The target was an HTH merR-type domain-containing protein from Actinomycetes.

Target sequence: MAENPANPENPADPENSAGPDIPQTSAANLDDEDFPAYTIGRAAELLGATPGFLRSLDEAQLITPQRSEGGHRRYSRYQLRLAARARELVDNGTSLEAACRIIILEDQLAEAQRINAELTASAEEG

Starting nanobody, numbered sequentially along the chain: QVQLQESGGGLVQAGGSLRLSCAASGSTVNYYSMGWYRQAPGKQREFVAISIALGTIYAGSVKGRFTISRDNAKNTVYLQMNSLEPEDTAVYYCNVRFLGQEYWGQGTQVTVSA

Predicted complex (target, then binder):
């Protein structure tokens, strides 16, 4: 497997030119931050982490990437942000288990805040 | 991934009660936010209720009449709907979310006759 994506940073690489940084306005929802655009190698490089770290997040069921037709992990931009947060917590001495719980609670708090804001906006307009 | 199956909808007269269920299959859902939305004909889908780790949130129009609950052993969320009004007529959708992964059921029809 000598051609594994260990070096996804080259801008001239076709993988990068078709990558997730291209603005998308199509009806196919290609601008969806949940679209699984990143290989494990590219994701690891962007995070300054190892593919092993990303696999550990998958094993912990914190981040479960979609699989390509060939069975290869594909990560979304949102999943990269979660993995970056997990990396930050672990690098600062938080166990992986605790980091995962913190991230789940942060996500649920954000969801609750969004719902409350929507309910408040609806009441003010009604 | 996660598959959702709603049940419990139907026709009921005003003042009546229904209990909706949404069973999730797939991964463990103990950490998921689970909730209900509804859509009446010609209207936008609207929030009804959600259950998260720290509690529940209800839309004002259903507070006091509807109760959301969950059975984590069965991976199921319920919506107990009491004192139903014709304005509650809608397709009710189960919604489950985990860390940016969002899943919707196919919907179950609730019709409240006068």
């Amino acid at each position: 497997m000598a051609e594994n994506p260990a070096n996804p940073e080259n801008p001239a690489d076709p993988e990068n030119s078709a990558g997730p940084d291209i603005p998308q306005t199509s009806a196919a929802n290609l601008d969806d931050e949940d679209f699984p655009a990143y290989t494990i190698g590219r994701a690891a490089e962007l995070l300054g982490a190892t593919p092993g770290f990303l696999r550990s997040l998958d094993e912990a069921q914190l981040i479960t990437p979609q699989r390509s037709e060939g069975g290869h992990r594909r990560y979304s931009r949102y999943q990269l942000r979660l993995a970056a947060r997990a990396r930050e917590l672990v690098d600062n001495g938080t166990s992986l288990e605790a980091a995962c719980r913190i991230i789940i609670l942060e996500d649920q708090l954000a969801e609750a805040q969004r719902i409350n804001a929507e309910l408040t906006a609806s009441a003010e307009e009604g | 991934q996660v598959q959702l199956q709603e049940s419990g909808g139907g026709l009921v007269q005003a003042g009546g009660s229904l209990r909706l269920s949404c069973a999730a299959s797939g991964s463990t859902v103990n950490y998921y936010s689970m909730g209900w939305y509804r859509q009446a004909p010609g209207k936008q889908r609207e929030f009804v209720a959600i259950s998260i780790a720290l509690g529940t949130i209800y839309a004002g129009s259903v507070k006091g009449r509807f109760t959301i609950s969950r059975d984590n052993a069965k991976n199921t969320v319920y919506l107990q709907m009491n004192s139903l009004e014709p304005e509650d007529t809608a397709v009710y959708y189960c919604n489950v979310r985990f860390l940016g992964q969002e899943y919707w059921g196919q919907g179950t029809q609730v019709t409240v006759s006068a």

Every structure and every effect on binding described here came from a computational prediction, not from a measurement.

The first variant was Y31N/L99F. In CDR1, Y31 had rested on target I104 and made a backbone hydrogen bond to target Q108. In CDR3, L99 had sat among target L62, L82, I103, I104 and D107, with a backbone hydrogen bond to the aspartate. Set against the starting design, the variant was predicted to be a stronger binder. The new residues kept these contacts, and F99 also reached target Y78. The larger ring probably filled this mostly hydrophobic pocket better, though either replacement could have contributed. Both were carried forward as the baseline, the best design so far.

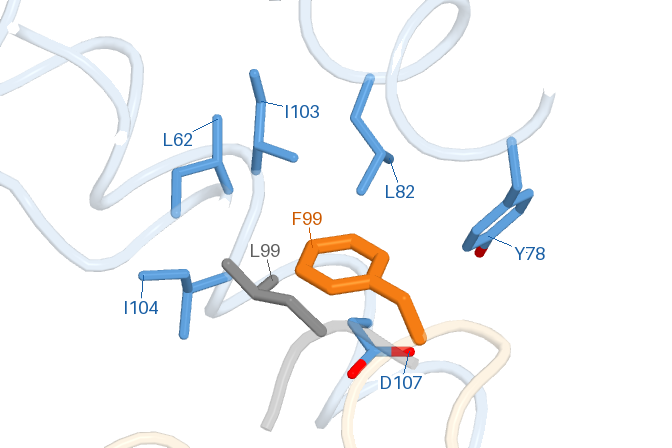
L99F among target L62, Y78, L82, I103, I104 and D107, with the old side chain gray, the new one orange and target residues blue. These views use one predicted model apiece and draw its polar contacts as dashes; the description keeps to bonds found in a majority of the models.

Next came S33T/I52L/Q101R. S33 had grazed target Q108 and E111, I52 in CDR2 had leaned on target Q108, and Q101 in CDR3 had just reached target D34. Predicted binding after these replacements was better than that of the baseline. T33 settled against target Q108 and E111, L52 kept the old contact, and R101 formed a salt bridge with target D34 while lying against target Y78. Charge pairing and threonine's extra methyl group were both plausible contributors. This variant became the baseline.

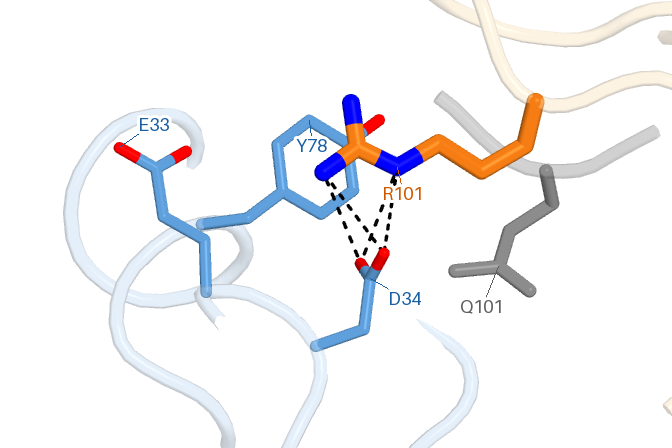
Q101R beside target E33, D34 and Y78.

In L54Y/Y58V/R101I, CDR2 residue L54 had contacted target L105, Y58 had brushed target L119, and R101 had engaged target D34 and Y78. Where these replacements were made, modelled affinity slipped. Y54 gained a hydrogen bond to the target's own R101, and V58 made no steady contact. I101 still lay against target D34 and Y78 but could not pair charges, while binder F99 lost target L62. These losses together may have outweighed the new bond, and the baseline was kept.

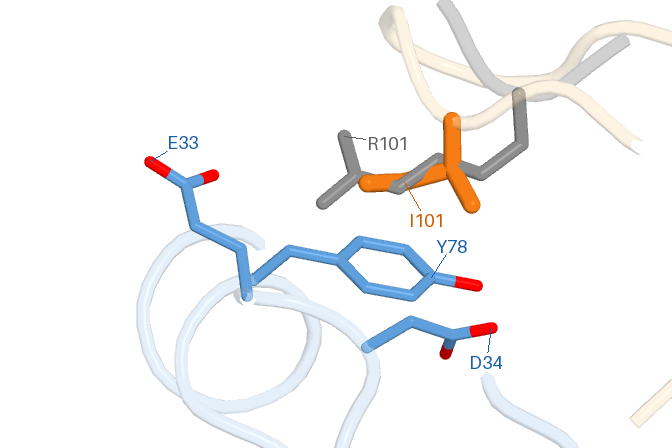
R101I beside target E33, D34 and Y78.

I57L/R97Q/F99L changed I57, a CDR2 contact for target A112 and I115, along with R97, the CDR3 salt-bridge partner of target E111, and F99 in the pocket. The variant's predicted binding underperformed the baseline by a wide margin. L57 kept the same neighbours, but Q97 scarcely reached target E111, and L99 traded ring packing against target Y78 for a backbone hydrogen bond. Loosening both CDR3 contacts at once was the likely cost.

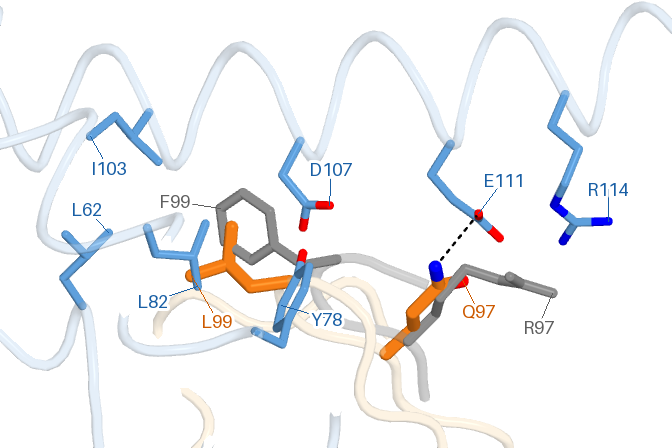
F99L and R97Q with target L62, Y78, L82, D107, E111 and R114.

Before L52I/F98K/F99L, L52 had touched target Q108, F98 in CDR3 had covered target L62, and F99 had filled the pocket. With these replacements, the modelled interaction was severely undermined. I52 held its contact, but K98 only skimmed target Q61, L62 and D107, and binder T33 lost its packing. A flexible, charged lysine was probably a poor cover for a target leucine, especially with the neighbouring ring also gone.

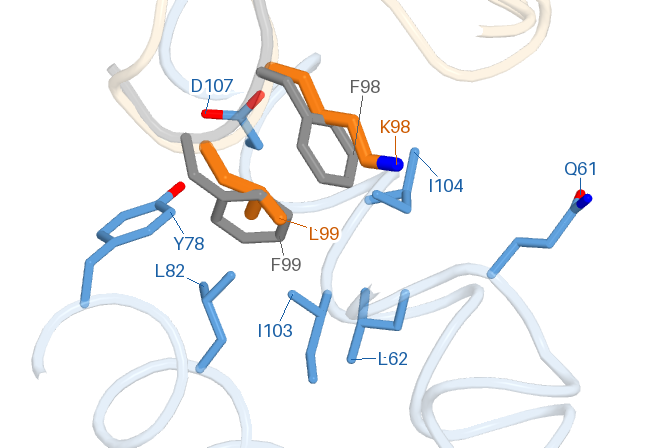
F99L and F98K with target Q61, L62, Y78, I104 and D107.

In S27V/T28G/R101G, CDR1 residues S27 and T28 had respectively grazed target T64 and rested on target Q61, while R101 had paired with target D34. Set against the baseline, the variant was a weaker predicted binder. None of the new residues held a steady contact. Glycine has no side chain to offer, so the decline plausibly reflected interface removed with nothing gained.

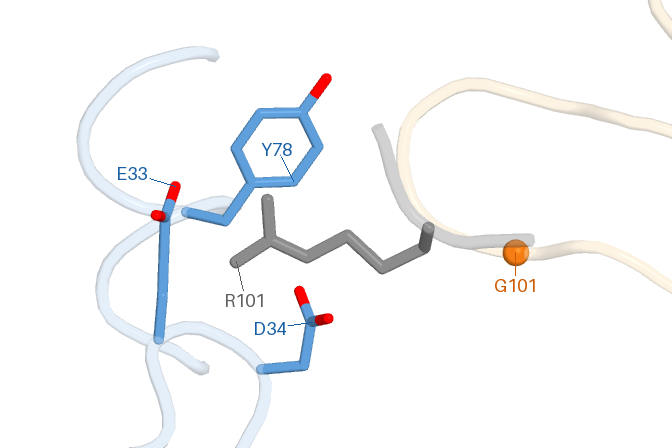
R101G beside target E33, D34 and Y78.

Y32L/F98Y/R101Q altered Y32, a CDR1 residue lightly touching target Q108, together with F98 on target L62 and R101 at target D34 and Y78. Computed binding afterwards was far worse than that of the baseline. L32 remained marginal, and Y98 added hydrogen bonds to the backbone of target Q61 and L62. However, Q101 hardly reached target D34, and binder T33 lost its packing. The new bonds apparently could not offset these losses.

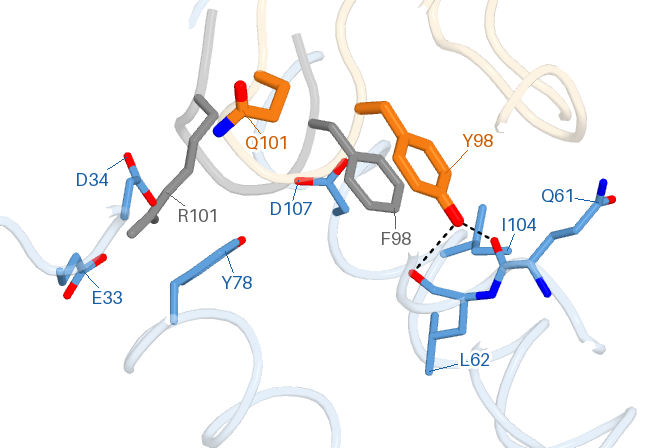
F98Y and R101Q with target D34, Q61, L62 and Y78.

For N30A/T33V/F99P, N30 in CDR1 had brushed target Q61, T33 had met target Q108 and E111, and F99 had occupied the pocket. With these replacements made, predicted affinity fell steeply. A30 had no steady contact, and V33 kept only target Q108. P99 lost target L62 and L82, and its backbone bonded to target Y78 instead of D107. Proline is small and lacks a backbone NH, which likely made it a poor fit here.

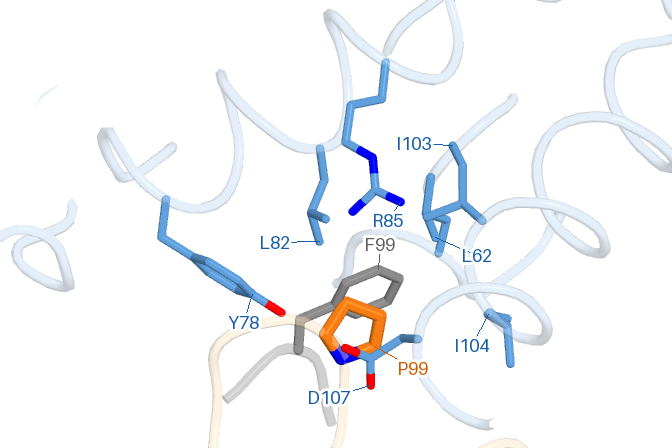
F99P among target L62, Y78, L82, I103 and D107.

L54G/F98P replaced side chains that had lain against target L105 and L62, respectively. The variant's modelled binding underperformed the baseline. G54 had no steady partner, and P98 only grazed target D107. Binder Q1 gained target Q66 and binder R97 gained packing with target R114, but these seemingly did not repay the lost hydrophobic contact or proline's constraint on CDR3.

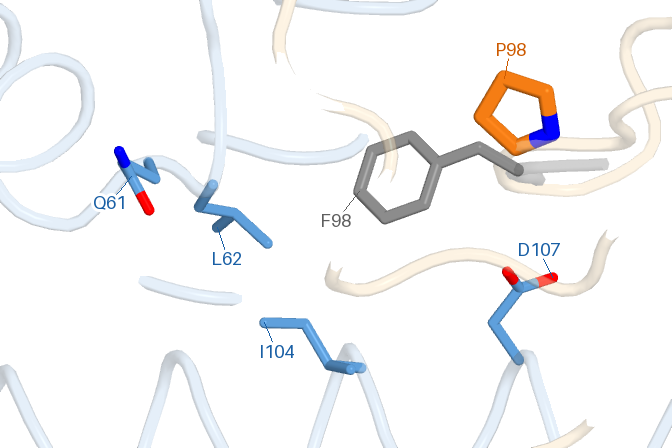
F98P near target Q61, L62, I104 and D107.

In N31I/R97K, N31 had touched target I104 and made a backbone hydrogen bond to target Q108, and R97 had paired with target E111. Owing to these replacements, the predicted interaction was greatly undermined. K97 kept the salt bridge, still near the like charge of target R114. I31, however, lost steady contact, and binder T33 and F98 lost packing, although binder Y32 picked up target I104 and T33 bonded to target Q108. A disturbed seating of CDR1 was a plausible cause, though lysine's share could not be separated.

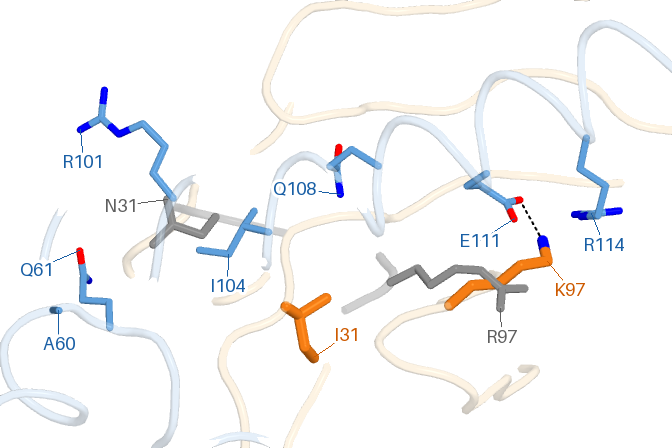
R97K and N31I with target Q61, I104, Q108, E111 and R114.

Y32R/R97Y exchanged the residue types of Y32, at the fringe of target Q108, and R97, the partner of target E111. Set against the baseline, this variant was predicted to be a much weaker binder. R32 made only glancing contacts, and Y97 lay against target E111 without a salt bridge. Binder T33 also lost its packing, suggesting that the bulky ring fitted poorly beside this target helix.

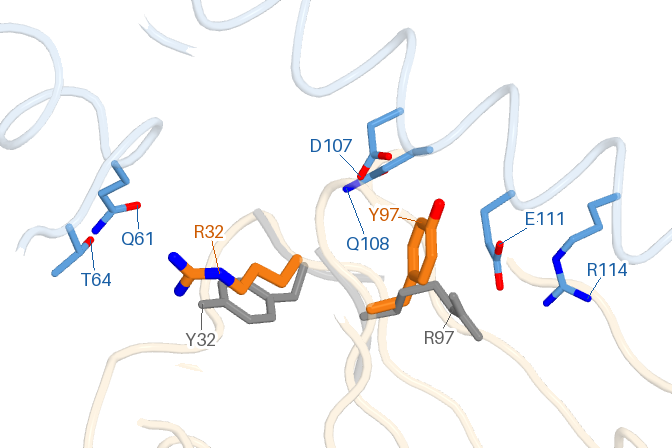
R97Y and Y32R with target Q61, T64, Q108, E111 and R114.

F98V/F99L replaced the adjacent rings that had covered target L62 and filled the pocket. Predicted binding was far worse than that of the baseline. V98 scarcely met target D107, L99 no longer reached target Y78 or I103, and binder R101 lost target D34 and Y78. The smaller side chains appeared to unseat much of CDR3.

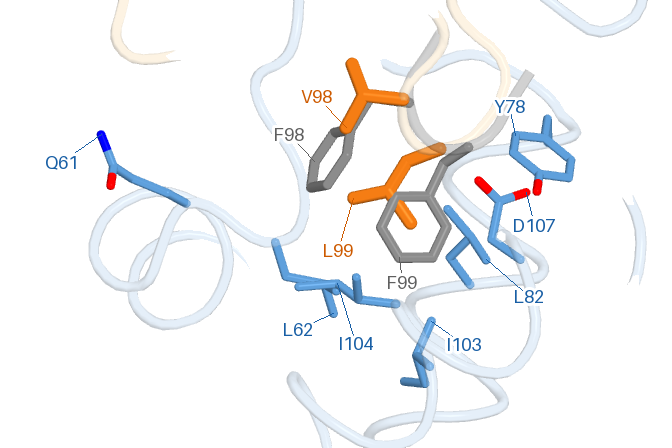
F99L and F98V with target L62, Y78, L82, I103 and D107, the old binder laid onto the new pose.

Before N31Y/F99R/G100K, N31 had engaged target I104 and Q108, F99 had filled the pocket, and its CDR3 neighbour G100 had skimmed target D107. Where these replacements were made, expected affinity dropped sharply. Y31 bonded to the backbone of target A60 but lost the bond to target Q108. R99 lost target L62 and I103, and K100 only brushed target Y78, while binder F98 gained contact with target D107. Putting a charge into a largely nonpolar pocket was probably costly, even with an aspartate nearby.

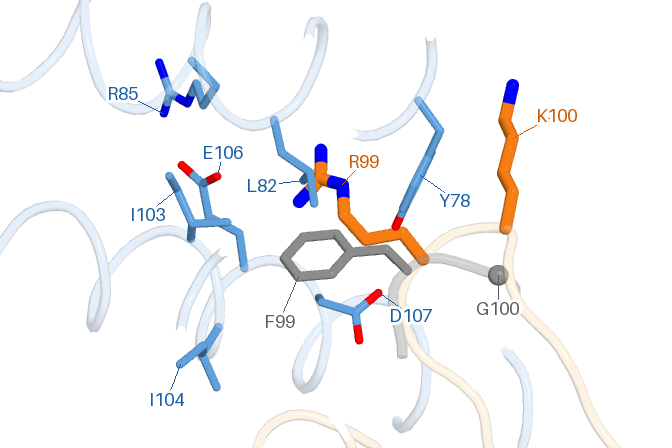
F99R and G100K with target Y78, L82, R85, I103 and D107.

T33S/F99L restored starting residues where T33 had met target Q108 and E111 and binder F99 had reached target Y78. The variant's predicted binding underperformed the baseline. S33 touched its partners only lightly, and L99 lost packing with target Y78 and I103 despite a backbone bond to the tyrosine. This suggested that the extra bulk helped at one or both positions.

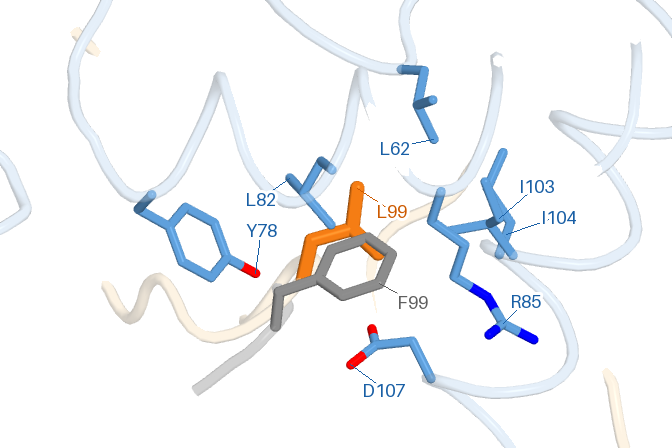
F99L among target L62, Y78, L82, I103 and D107.

In N31Y/I57K/F99L, N31 had engaged target I104 and Q108, I57 had rested on target A112 and I115, and F99 had held the pocket. With these replacements, the computed interaction was heavily undermined. Y31 lost the bond to target Q108, K57 kept only target I115, and L99 lost packing with target Y78 and I103. The decline exceeded that of T33S/F99L, hinting at an added cost from Y31 or from lysine on a nonpolar surface.

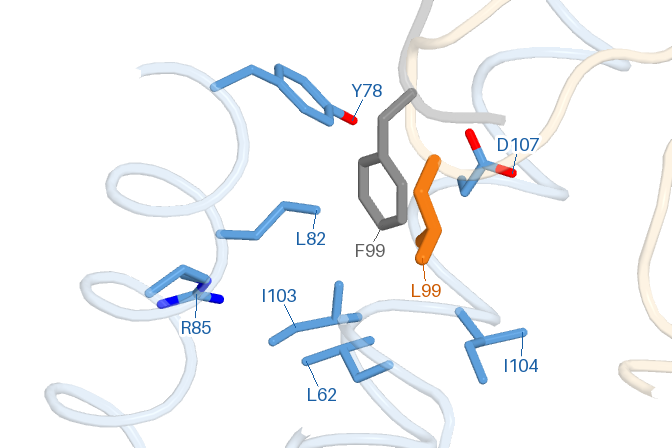
F99L with target L62, Y78, L82, I104 and D107.

R97I/F98Y/R101L changed the CDR3 residues that had paired with target E111, covered target L62 and paired with target D34. Set against the baseline, it was predicted to be a roughly equivalent binder, and it was not carried forward. The salt bridges disappeared, yet I97 still lay against target E111 and binder L101 against target D34 and Y78. Y98 bonded to the backbone of target L62 and met target Y78, while binder N31 bonded to the backbone of target Q61. These gains, perhaps with relief of repulsion from target R114, may have balanced the lost charge pairs.

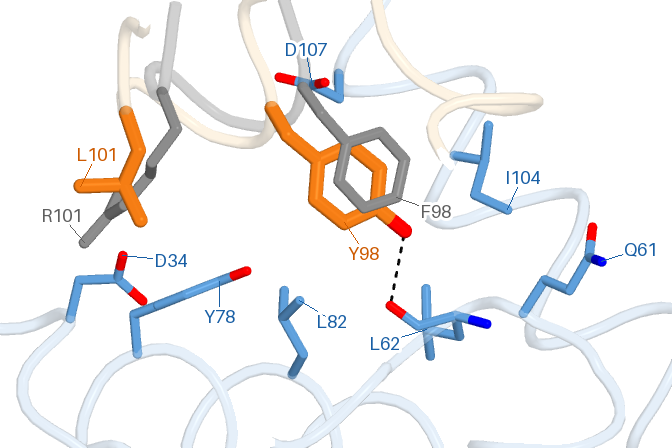
F98Y and R101L with target D34, Q61, L62 and Y78.

Before T28I/Y58W/R97L, T28 had touched target Q61, Y58 had grazed target L119, and R97 had paired with target E111. Predicted binding afterwards was far worse than that of the baseline. The nanobody could not be placed reliably on the target, so contacts offered no explanation.

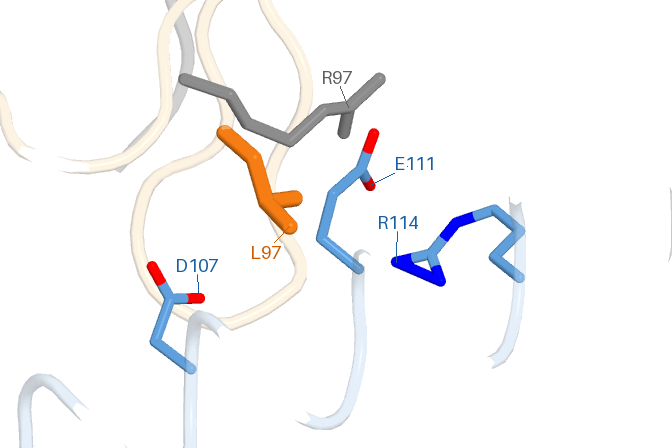
R97L near target D107, E111 and R114.

L54G/G55K/I57W lay within CDR2, where L54 had touched target L105, G55 had lacked a steady partner, and I57 had rested on target A112 and I115. Where these replacements were made, predicted affinity climbed. Neither G54 nor K55 held a steady contact, but W57 kept the old partners, reached target L119 and hydrogen-bonded to target N116. Binder S27 and T33 gained bonds to target T64 and E111, respectively, while binder A53 lost its bond to target Q108. The indole's broad face and NH donor made it the likeliest contributor, although it was not tested alone. The variant became the baseline.

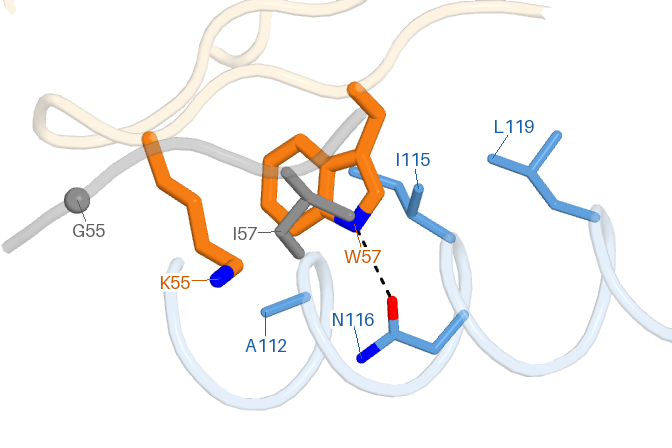
I57W and G55K with target A112, I115, N116 and L119.

In T28S/R97T/R101S, T28 had rested on target Q61, R97 had paired with target E111, and R101 had bridged to target E33 and D34. The variant's modelled binding underperformed the new baseline. S28 and T97 only brushed their partners, S101 had none, and binder T33 lost its bond to target E111. The short side chains probably supplied neither charge pairing nor packing to replace it.

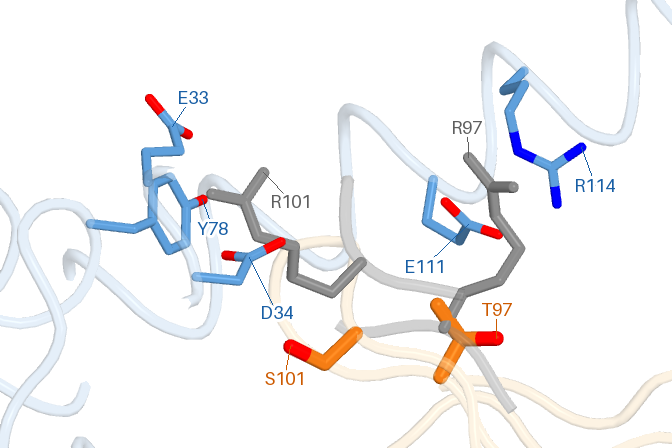
R101S and R97T with target E33, D34, Y78, E111 and R114.

The best design overall carried Y31N/S33T/I52L/L54G/G55K/I57W/L99F/Q101R. It was predicted to bind far better than the start, with a confidently modelled interface.

Final sequence: QVQLQESGGGLVQAGGSLRLSCAASGSTVNNYTMGWYRQAPGKQREFVAISLAGKTWYAGSVKGRFTISRDNAKNTVYLQMNSLEPEDTAVYYCNVRFFGREYWGQGTQVTVSA

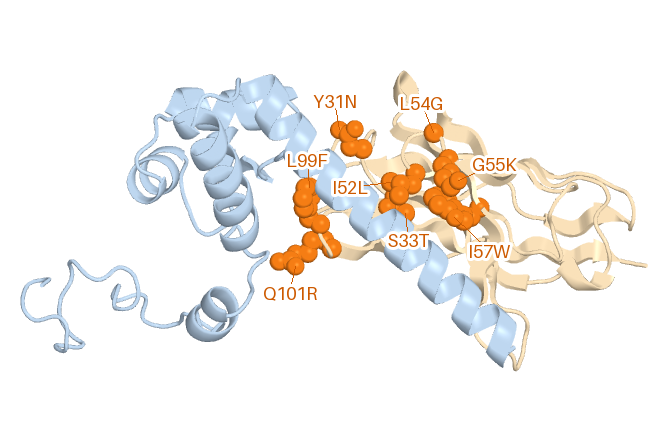
The final complex, with the target pale blue, the binder pale orange and side chains that differ from the start as orange spheres.

Taken together, the predictions favored phenylalanine at binder position 99, in the pocket of target L62, Y78, L82 and I103, with a backbone bond to target D107 and an aromatic neighbour at binder position 98. Along the target helix from I104 to L119, they favored compact polar residues at binder positions 31 and 33, leucine at 52 and tryptophan at 57. Arginines at binder positions 97 and 101 suited target E111 and the acidic target loop at E33 and D34, although hydrophobic residues roughly matched them when combined with binder Y98. The predictions disfavored variants with leucine, proline or arginine at binder position 99, no aromatic ring at 98, or short polar residues at 97 and 101. Because replacements always came in groups, each single-position preference remained an inference.